# Substitutions in a nanobody modelled against a putative ferredoxin subunit

The starting design is a 125-residue nanobody (VHH) that sits against strands and loops of its target, a putative ferredoxin subunit from Gammaproteobacteria. All structures and binding outcomes described here are computed, not measured. Numbering runs sequentially along each chain and follows no antibody scheme.

Target sequence: MNTVENREAIVATSAQYVPLCPADALAPGEMSRFDPEGMDPIVLCNYQGDYYALEDECTHAIASMAEGEFVEDQLVCPVHGGRFCVTTGAATKLPCRQALKTWPISIVDGVVCLQID

Starting design: DVQLVESGGGLVQAGGSLRLSCAASGFTFSFLNMYWGRQAPGKGREWVSGIYGLVNGTAYASSVKGRFTISRDNAKNTLYLQMNNLKPEDTALYYCAKSDIFIGPGLLDSDEIYWGQGTQVTVSS

Folding the sequences together gives this model.
């Protein structure tokens, strides 16, 4: 039985994509934290049916954005109430000044995939 | 061989809590996607929650979000479902499941899902 070079190994070794969850697992207005091996945690957000991946650590404080609020197109830091635009990562309310890092998302066969590189 | 053995079900009053366990054996537990499903009397099986092993993410059906928490203990090869603020509509046979693919609410009929035998949860009003 072939193991590493099988279909599973080919999917797992696609360096451009990290599969996160099924597209129907997160409803509009919901977000969830993901902690892929080899990178800092991210927050995945469903805004009006489209997915956005942003760095989970607030750029102002040690805080998980996934533990804050998701209101309209804004993510609200749970510590000091700074805000970021979910679609761009831009800081939109003080004390946050520096944008959150973002990653492109692709939907592949119903699975939300994080694009790296 | 692969075994998934659920436990922790029982009879509980509405508003109460239960913690379900799923003891797993016969496979490498770490990094697998694992799930809880349930089947209420007279209904089809419903996806309740998933934990996505390689990326350590979780997701929940809207009906249980905020009340249920999925978790795992890789050292004990055990998946958990903490169920709080239980309601009569949560009455169901609860199943643990594993799969090599990503399972959400819309893909529960795949033959790539391995299901346990289930544990009964009954919530009285």
């Amino acid at each position: 039985m072939n193991t590493v070079e099988n279909r599973e190994a080919i999917v797992a070794t696609s360096a451009q994509y990290v599969p996160l969850c099924p597209a129907d697992a997160l409803a509009p207005g919901e977000m969830s934290r993901f902690d892929p091996e080899g990178m800092d945690p991210i927050v995945l957000c469903n805004y009006q049916g489209d997915y956005y991946a942003l760095e989970d650590e607030c750029t102002h404080a040690i805080a998980s954005m996934a533990e804050g609020e998701f209101v309209e197109d804004q993510l609200v830091c749970p510590v000091h109430g700074g805000r970021f635009c979910v679609t761009t990562g831009a800081a939109t309310k003080l004390p946050c000044r520096q944008a959150l890092k973002t990653w492109p998302i692709s939907i592949v066969d119903g699975v939300v995939c994080l694009q790296i590189d | 061989d692969v075994q998934l053995v659920e436990s922790g079900g029982g009879l509980v009053q509405a508003g109460g809590s239960l913690r379900l366990s799923c003891a797993a054996s016969g496979f490498t537990f770490s990094f697998l996607n694992m799930y809880w499903g349930r089947q209420a009397p007279g209904k089809g099986r419903e996806w309740v929650s998933g934990i996505y092993g390689l990326v350590n993410g979780t997701a929940y059906a809207s009906s249980v979000k905020g009340r249920f928490t999925i978790s795992r203990d890789n050292a004990k090869n055990t998946l958990y479902l903490q169920m709080n603020n239980l309601k009569p509509e949560d009455t169901a046979l609860y199943y643990c499941a594993k799969s090599d693919i990503f399972i959400g609410p819309g893909l529960l009929d795949s033959d790539e899902i391995y299901w346990g035998q289930g544990t009964q949860v009954t919530v009285s009003s």

In the binder's CDR2, Tyr52 rests on target Cys21 and Pro22, and Ala59 on target Ala25. Val55 lies against target Leu20, Phe34 and Pro36 and shares a main-chain hydrogen bond with Asp35, while the backbone of Thr58 bonds to target Ser32. In CDR3, Phe102 covers target Pro19, Leu20, Cys21, Pro22 and Val111. Pro105 leans on target Asp24, which also forms a hydrogen bond with the backbone of binder Gly106. From the framework, Trp47 meets target Ala25, and Lys65 forms a salt bridge with target Glu30.

Each design is built on and compared with the baseline, the best design up to that point.

## 1. Asn56Gln and Pro105His

Relative to the baseline, Asn56Gln with Pro105His is predicted to make the nanobody a far poorer binder. Asn56 in CDR2 only grazes target Arg33, Phe34 and Asp35, whereas Pro105 sits against Asp24. The variant has no reliable pose, so its contacts are unknown. Losing proline's rigid ring may loosen CDR3, but the longer amide at 56 could also contribute. Neither substitution is kept.

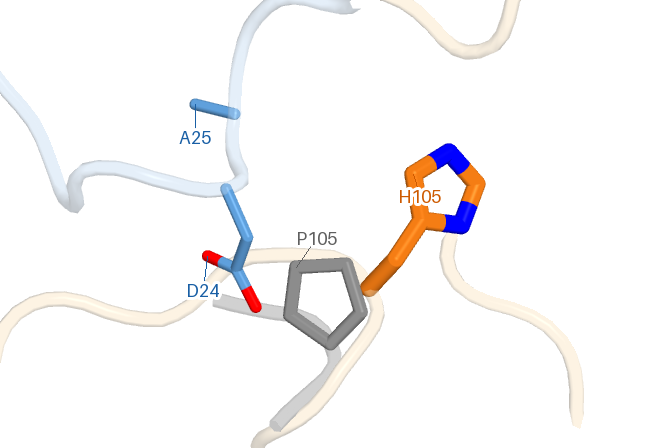
Pro105His beside target Asp24 and Ala25, with the old side chain in gray, the new one in orange and target residues in blue. Dashes in these pictures mark polar contacts in a single prediction; the text goes by what most predictions agree on, which may be fewer bonds.

## 2. Leu54Gly, Asn56Arg and Glu112Phe

In the model, Leu54Gly, Asn56Arg and Glu112Phe together appear to compromise binding severely. Leu54 and Asn56 in CDR2 lightly brush the target between Arg33 and Glu37, and Glu112 in CDR3 has no consistent partner. The variant cannot be placed with confidence. Added flexibility at 54, a long cation at 56 or the loss of charge at 112 might each be responsible, and the baseline stands.

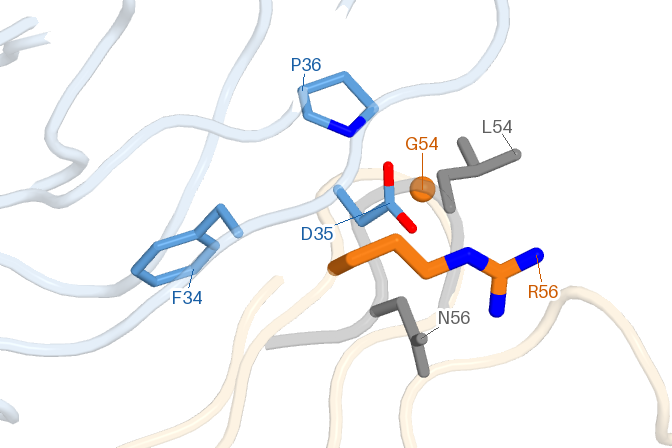
Asn56Arg and Leu54Gly overlaid on the earlier pose, with target Phe34, Asp35 and Pro36.

## 3. Ala59Gly and Phe102Tyr

Predicted binding strength for the Ala59Gly and Phe102Tyr variant is much lower than for the baseline. Glycine removes the methyl group from a residue touching target Ala25, while tyrosine brings a hydroxyl to the largely nonpolar patch of target Pro19 to Pro22 and Val111. No dependable pose results. Either change could weaken hydrophobic packing, and this design does not separate them. Both are dropped.

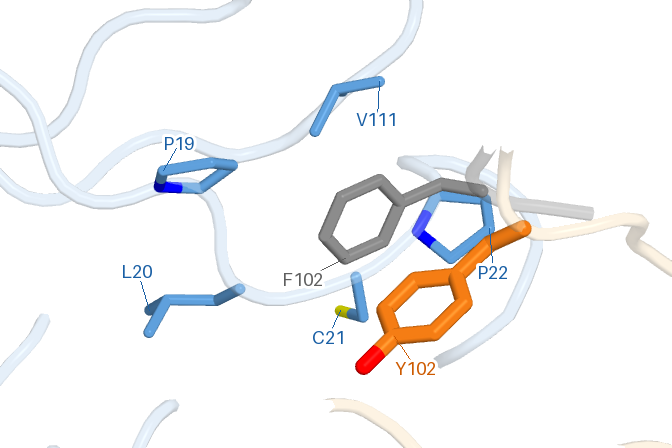
Phe102Tyr overlaid on the earlier pose, with target Pro19 to Pro22 and Val111.

## 4. Pro105Leu

Pro105Leu is expected to make the nanobody a much weaker binder than the baseline. Proline contacts target Asp24 and directly precedes Gly106, whose backbone bonds to that same aspartate. With leucine, the complex is no longer well defined. Since leucine is also nonpolar, the likely loss is proline's compact shape or its restraint on the CDR3 backbone. Pro105 stays.

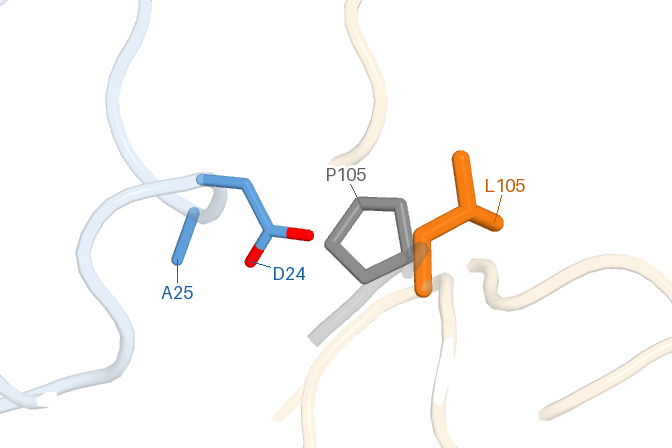
Pro105Leu overlaid on the earlier pose, with target Asp24 and Ala25.

## 5. Tyr52Met, Gly57Glu and Pro105Asp

As computed, Tyr52Met, Gly57Glu and Pro105Asp appear to impair binding greatly. Methionine replaces the aromatic ring on target Cys21 and Pro22, and glutamate adds bulk and charge where Gly57 skims target Arg33 and Phe34. Aspartate at 105 removes the proline and could repel target Asp24. Without a trustworthy pose, these remain possible causes, and none of the substitutions is retained.

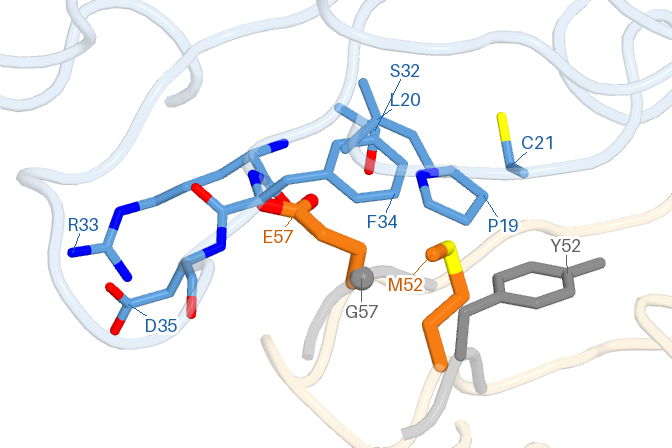
Tyr52Met and Gly57Glu overlaid on the earlier pose, with target Pro19 to Cys21 and Ser32 to Asp35.

## 6. Val55Asp

Modelled binding for Val55Asp seems far weaker than for the baseline. Valine lies among target Leu20, Phe34 and Pro36 while its backbone pairs with Asp35, but the aspartate variant finds no convincing placement. A carboxylate would probably have to shed water against these hydrophobic side chains with little compensation, and might disturb the backbone pairing too. Valine remains.

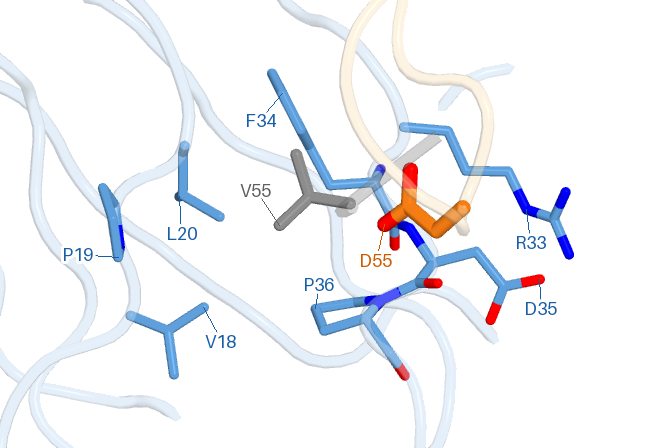
Val55Asp overlaid on the earlier pose, with target Val18 to Leu20 and Arg33 to Pro36.

## 7. Tyr52Ile, Val55Phe and Gly104Gln

Against the baseline, Tyr52Ile, Val55Phe and Gly104Gln give a far poorer predicted binder. Isoleucine replaces the flat ring on target Cys21 and Pro22 with a branched chain. Phenylalanine may be too large for valine's place by target Leu20 and Phe34, and glutamine may crowd target Pro22 and Asp24, which Gly104 only brushes. The pose is unresolved, so poor shape matching is an inference that applies to the set as a whole. All three are discarded.

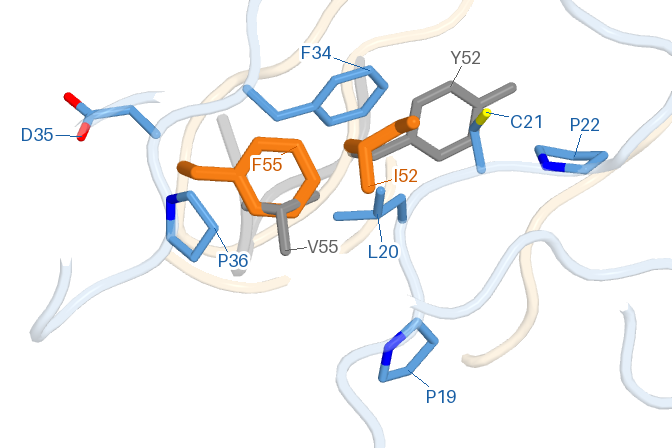
Val55Phe and Tyr52Ile overlaid on the earlier pose, with target Pro19 to Pro22 and Phe34 to Pro36.

## 8. Leu54Pro

In the prediction, Leu54Pro appears to be neutral. Leucine makes glancing contact with target Asp35, Pro36 and Glu37, and proline keeps only a light touch on Asp35. The leucine side chain therefore seems to add little, and CDR2 apparently accommodates a constrained backbone here. With no clear gain, the baseline keeps Leu54.

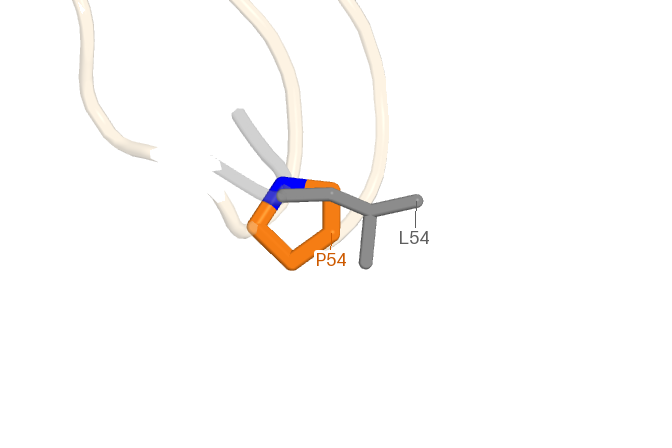
Leu54Pro, with no target residue near enough to be drawn.

## 9. Gly104Tyr

Computed binding strength for Gly104Tyr falls far below that of the baseline. Glycine skims target Pro22 and Asp24, and the tyrosine variant has no reliable pose. There may be little room for a side chain here, or CDR3 may need backbone angles that glycine adopts most easily. Either reading also fits the glutamine in design 7. Gly104 is retained.

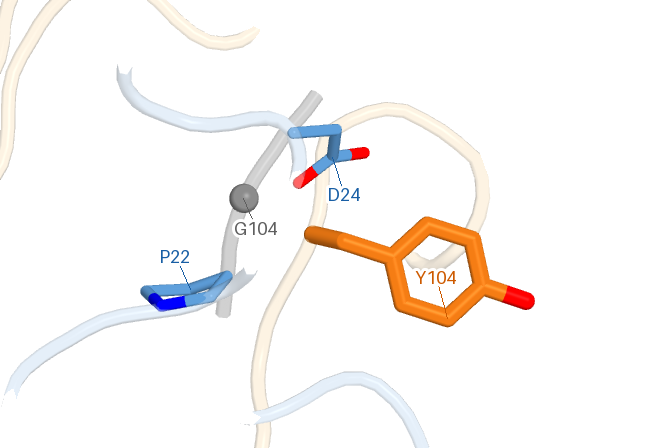
Gly104Tyr overlaid on the earlier pose, with target Pro22 and Asp24.

## 10. Phe102Tyr

Relative to the baseline, Phe102Tyr alone is predicted to make a much poorer binder. Phenylalanine spans target Pro19 to Pro22 and Val111, whereas the tyrosine variant cannot be positioned with any certainty. The only difference is a hydroxyl, which suggests a snug, nonpolar site lacking the space or a hydrogen-bond partner for it. This substitution could account for design 3 by itself, leaving the effect of Ala59Gly unknown. It is not kept.

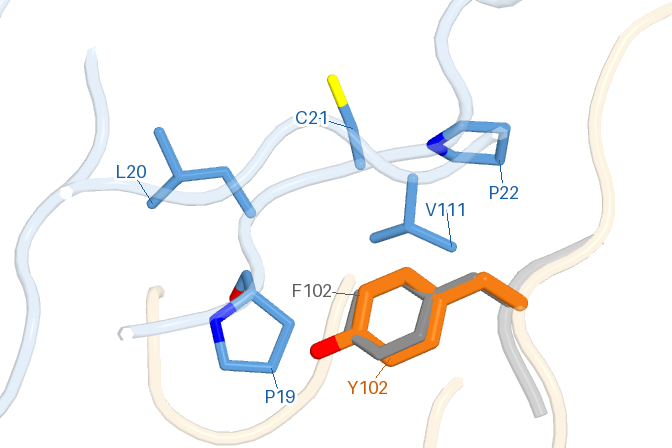
Phe102Tyr superimposed on the earlier pose, with target Pro19 to Pro22 and Val111.

## 11. Phe31Ser

In the model, Phe31Ser appears to boost binding. Neither phenylalanine nor serine at this CDR1 position touches the target consistently, so the contacts do not explain the gain. A small polar residue may suit the loop better than a large hydrophobic one. Ser31 is carried into the new baseline.

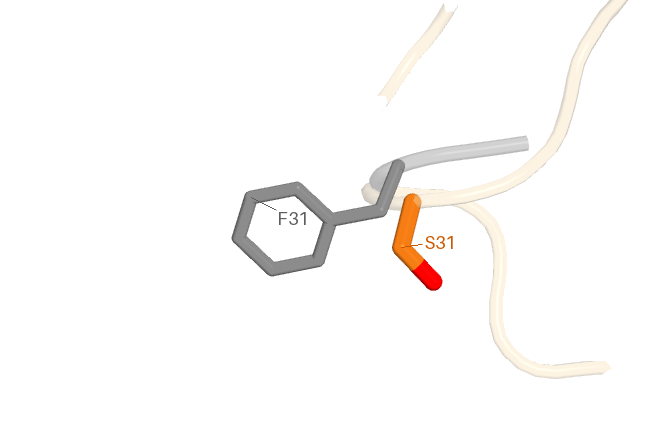
Phe31Ser, with no target residue close enough to be shown.

## 12. Asn56Arg, Gly57Leu and Thr58Lys

Predicted binding with Asn56Arg, Gly57Leu and Thr58Lys is far weaker than for the Ser31 baseline. In that baseline, Asn56 forms a hydrogen bond to the backbone of target Asp35, Gly57 grazes Arg33 and Phe34, and the Thr58 backbone bonds to Ser32. The variant yields no dependable complex. Three larger side chains may push this stretch of CDR2 away, and the two cations could be repelled by target Arg33. The set is dropped.

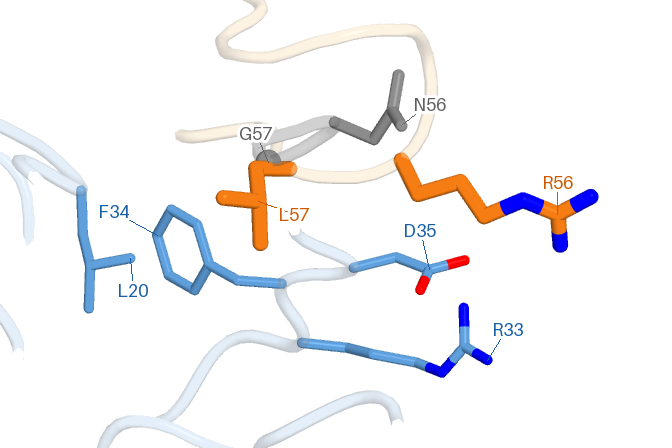
Gly57Leu and Asn56Arg overlaid on the earlier pose, with target Leu20, Arg33, Phe34 and Asp35.

## 13. Leu32Ala, Leu54Pro and Gly106Arg

Compared with the baseline, Leu32Ala, Leu54Pro and Gly106Arg are expected to make a better binder. Binder position 32 has no lasting target contact before or after, and position 54 trades a light touch on target Pro36 and Glu37 for one on Asp35. Arg106 preserves the backbone hydrogen bond to target Asp24. Elsewhere, Tyr52 gains contact with target Ala25 as Trp47 loses it, and Val55 no longer meets target Pro36.

Arginine may complement the negative charge of Asp24, although no salt bridge is modelled. Leu54Pro was neutral alone, which points toward the other two substitutions without isolating either. All three join Ser31 in the baseline.

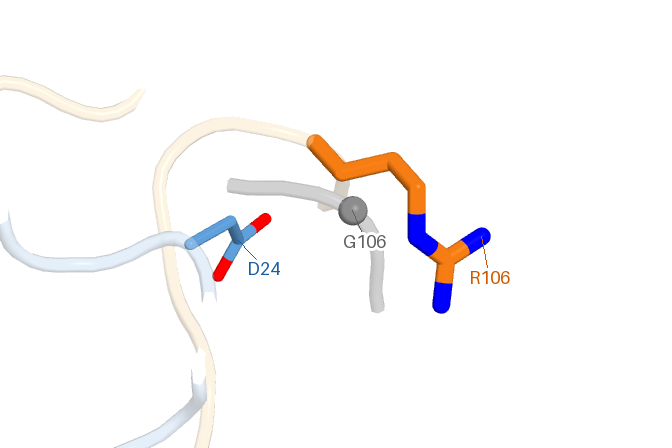
Gly106Arg beside target Asp24.

## 14. Thr58Lys and Phe102Ile

As computed, Thr58Lys with Phe102Ile appears to weaken binding sharply. Thr58 bonds through its backbone to target Ser32, and Phe102 covers target Pro19 to Pro22 and Val111. The variant's placement is too uncertain to assign contacts. Isoleucine is hydrophobic but probably cannot reproduce the ring's broad, flat surface. Lysine, also present in design 12, may share the responsibility. The baseline is unchanged.

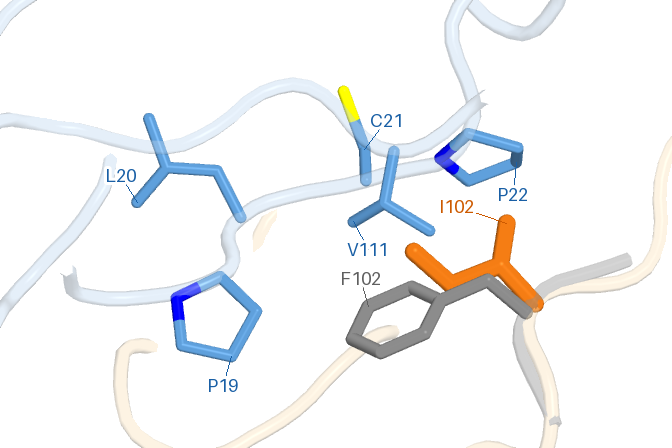
Phe102Ile overlaid on the earlier pose, with target Pro19 to Pro22 and Val111.

## 15. Ile101Leu and Leu108Val

Modelled binding strength for the Ile101Leu and Leu108Val variant seems higher than for the baseline. Neither CDR3 position engages the target steadily in either design, so direct contacts offer no explanation. These conservative changes flank the segment from Phe102 to Arg106 and may help it settle into its bound shape. Both are carried forward.

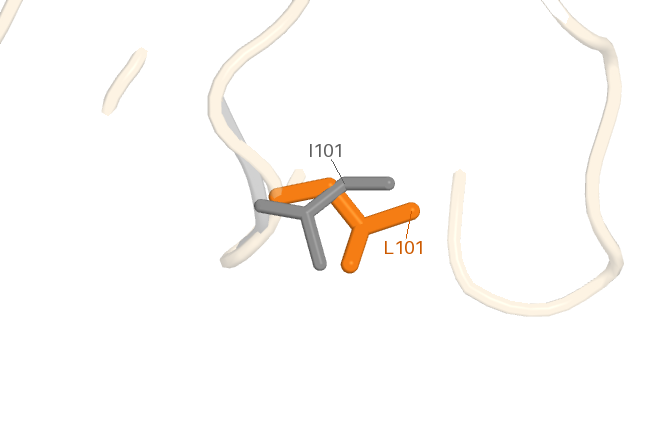
Ile101Leu, with no target residue near enough to appear.

## The best design and what the target favors

Design 15 is the best overall and is predicted to bind far better than the start, with a confidently modelled interface. It carries Phe31Ser, Leu32Ala, Leu54Pro, Ile101Leu, Gly106Arg and Leu108Val.

Final sequence: DVQLVESGGGLVQAGGSLRLSCAASGFTFSSANMYWGRQAPGKGREWVSGIYGPVNGTAYASSVKGRFTISRDNAKNTLYLQMNNLKPEDTALYYCAKSDLFIGPRLVDSDEIYWGQGTQVTVSS

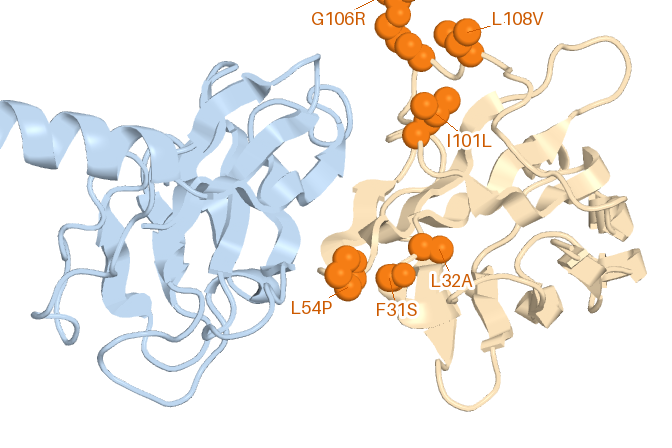
The whole final complex, with the target in pale blue, the binder in pale orange and side chains that differ from the start as orange spheres.

The predictions favor a closely fitted hydrophobic center: phenylalanine at binder position 102 over target Pro19 to Pro22 and Val111, and a compact nonpolar residue, valine, at 55 against target Leu20 and Phe34. Tyr52 on target Cys21 and Pro22, Ala59 on Ala25 and the Lys65 salt bridge to Glu30 surround this center, although none is tested alone. Backbone hydrogen bonds link binder positions 55, 58 and 106 to target Asp35, Ser32 and Asp24, respectively. Near Asp24, the models prefer glycine at 104 and proline at 105, and accept arginine at 106.

The predictions argue against a negative charge at 55, a hydroxyl on the ring at 102, bulk at 104 and replacement of Pro105. Less directly, they also disfavor larger or charged side chains at 56 to 58. The favored designs leave the central contacts intact and vary the periphery, mostly at CDR1 and CDR3 positions that make no sustained contact with the target.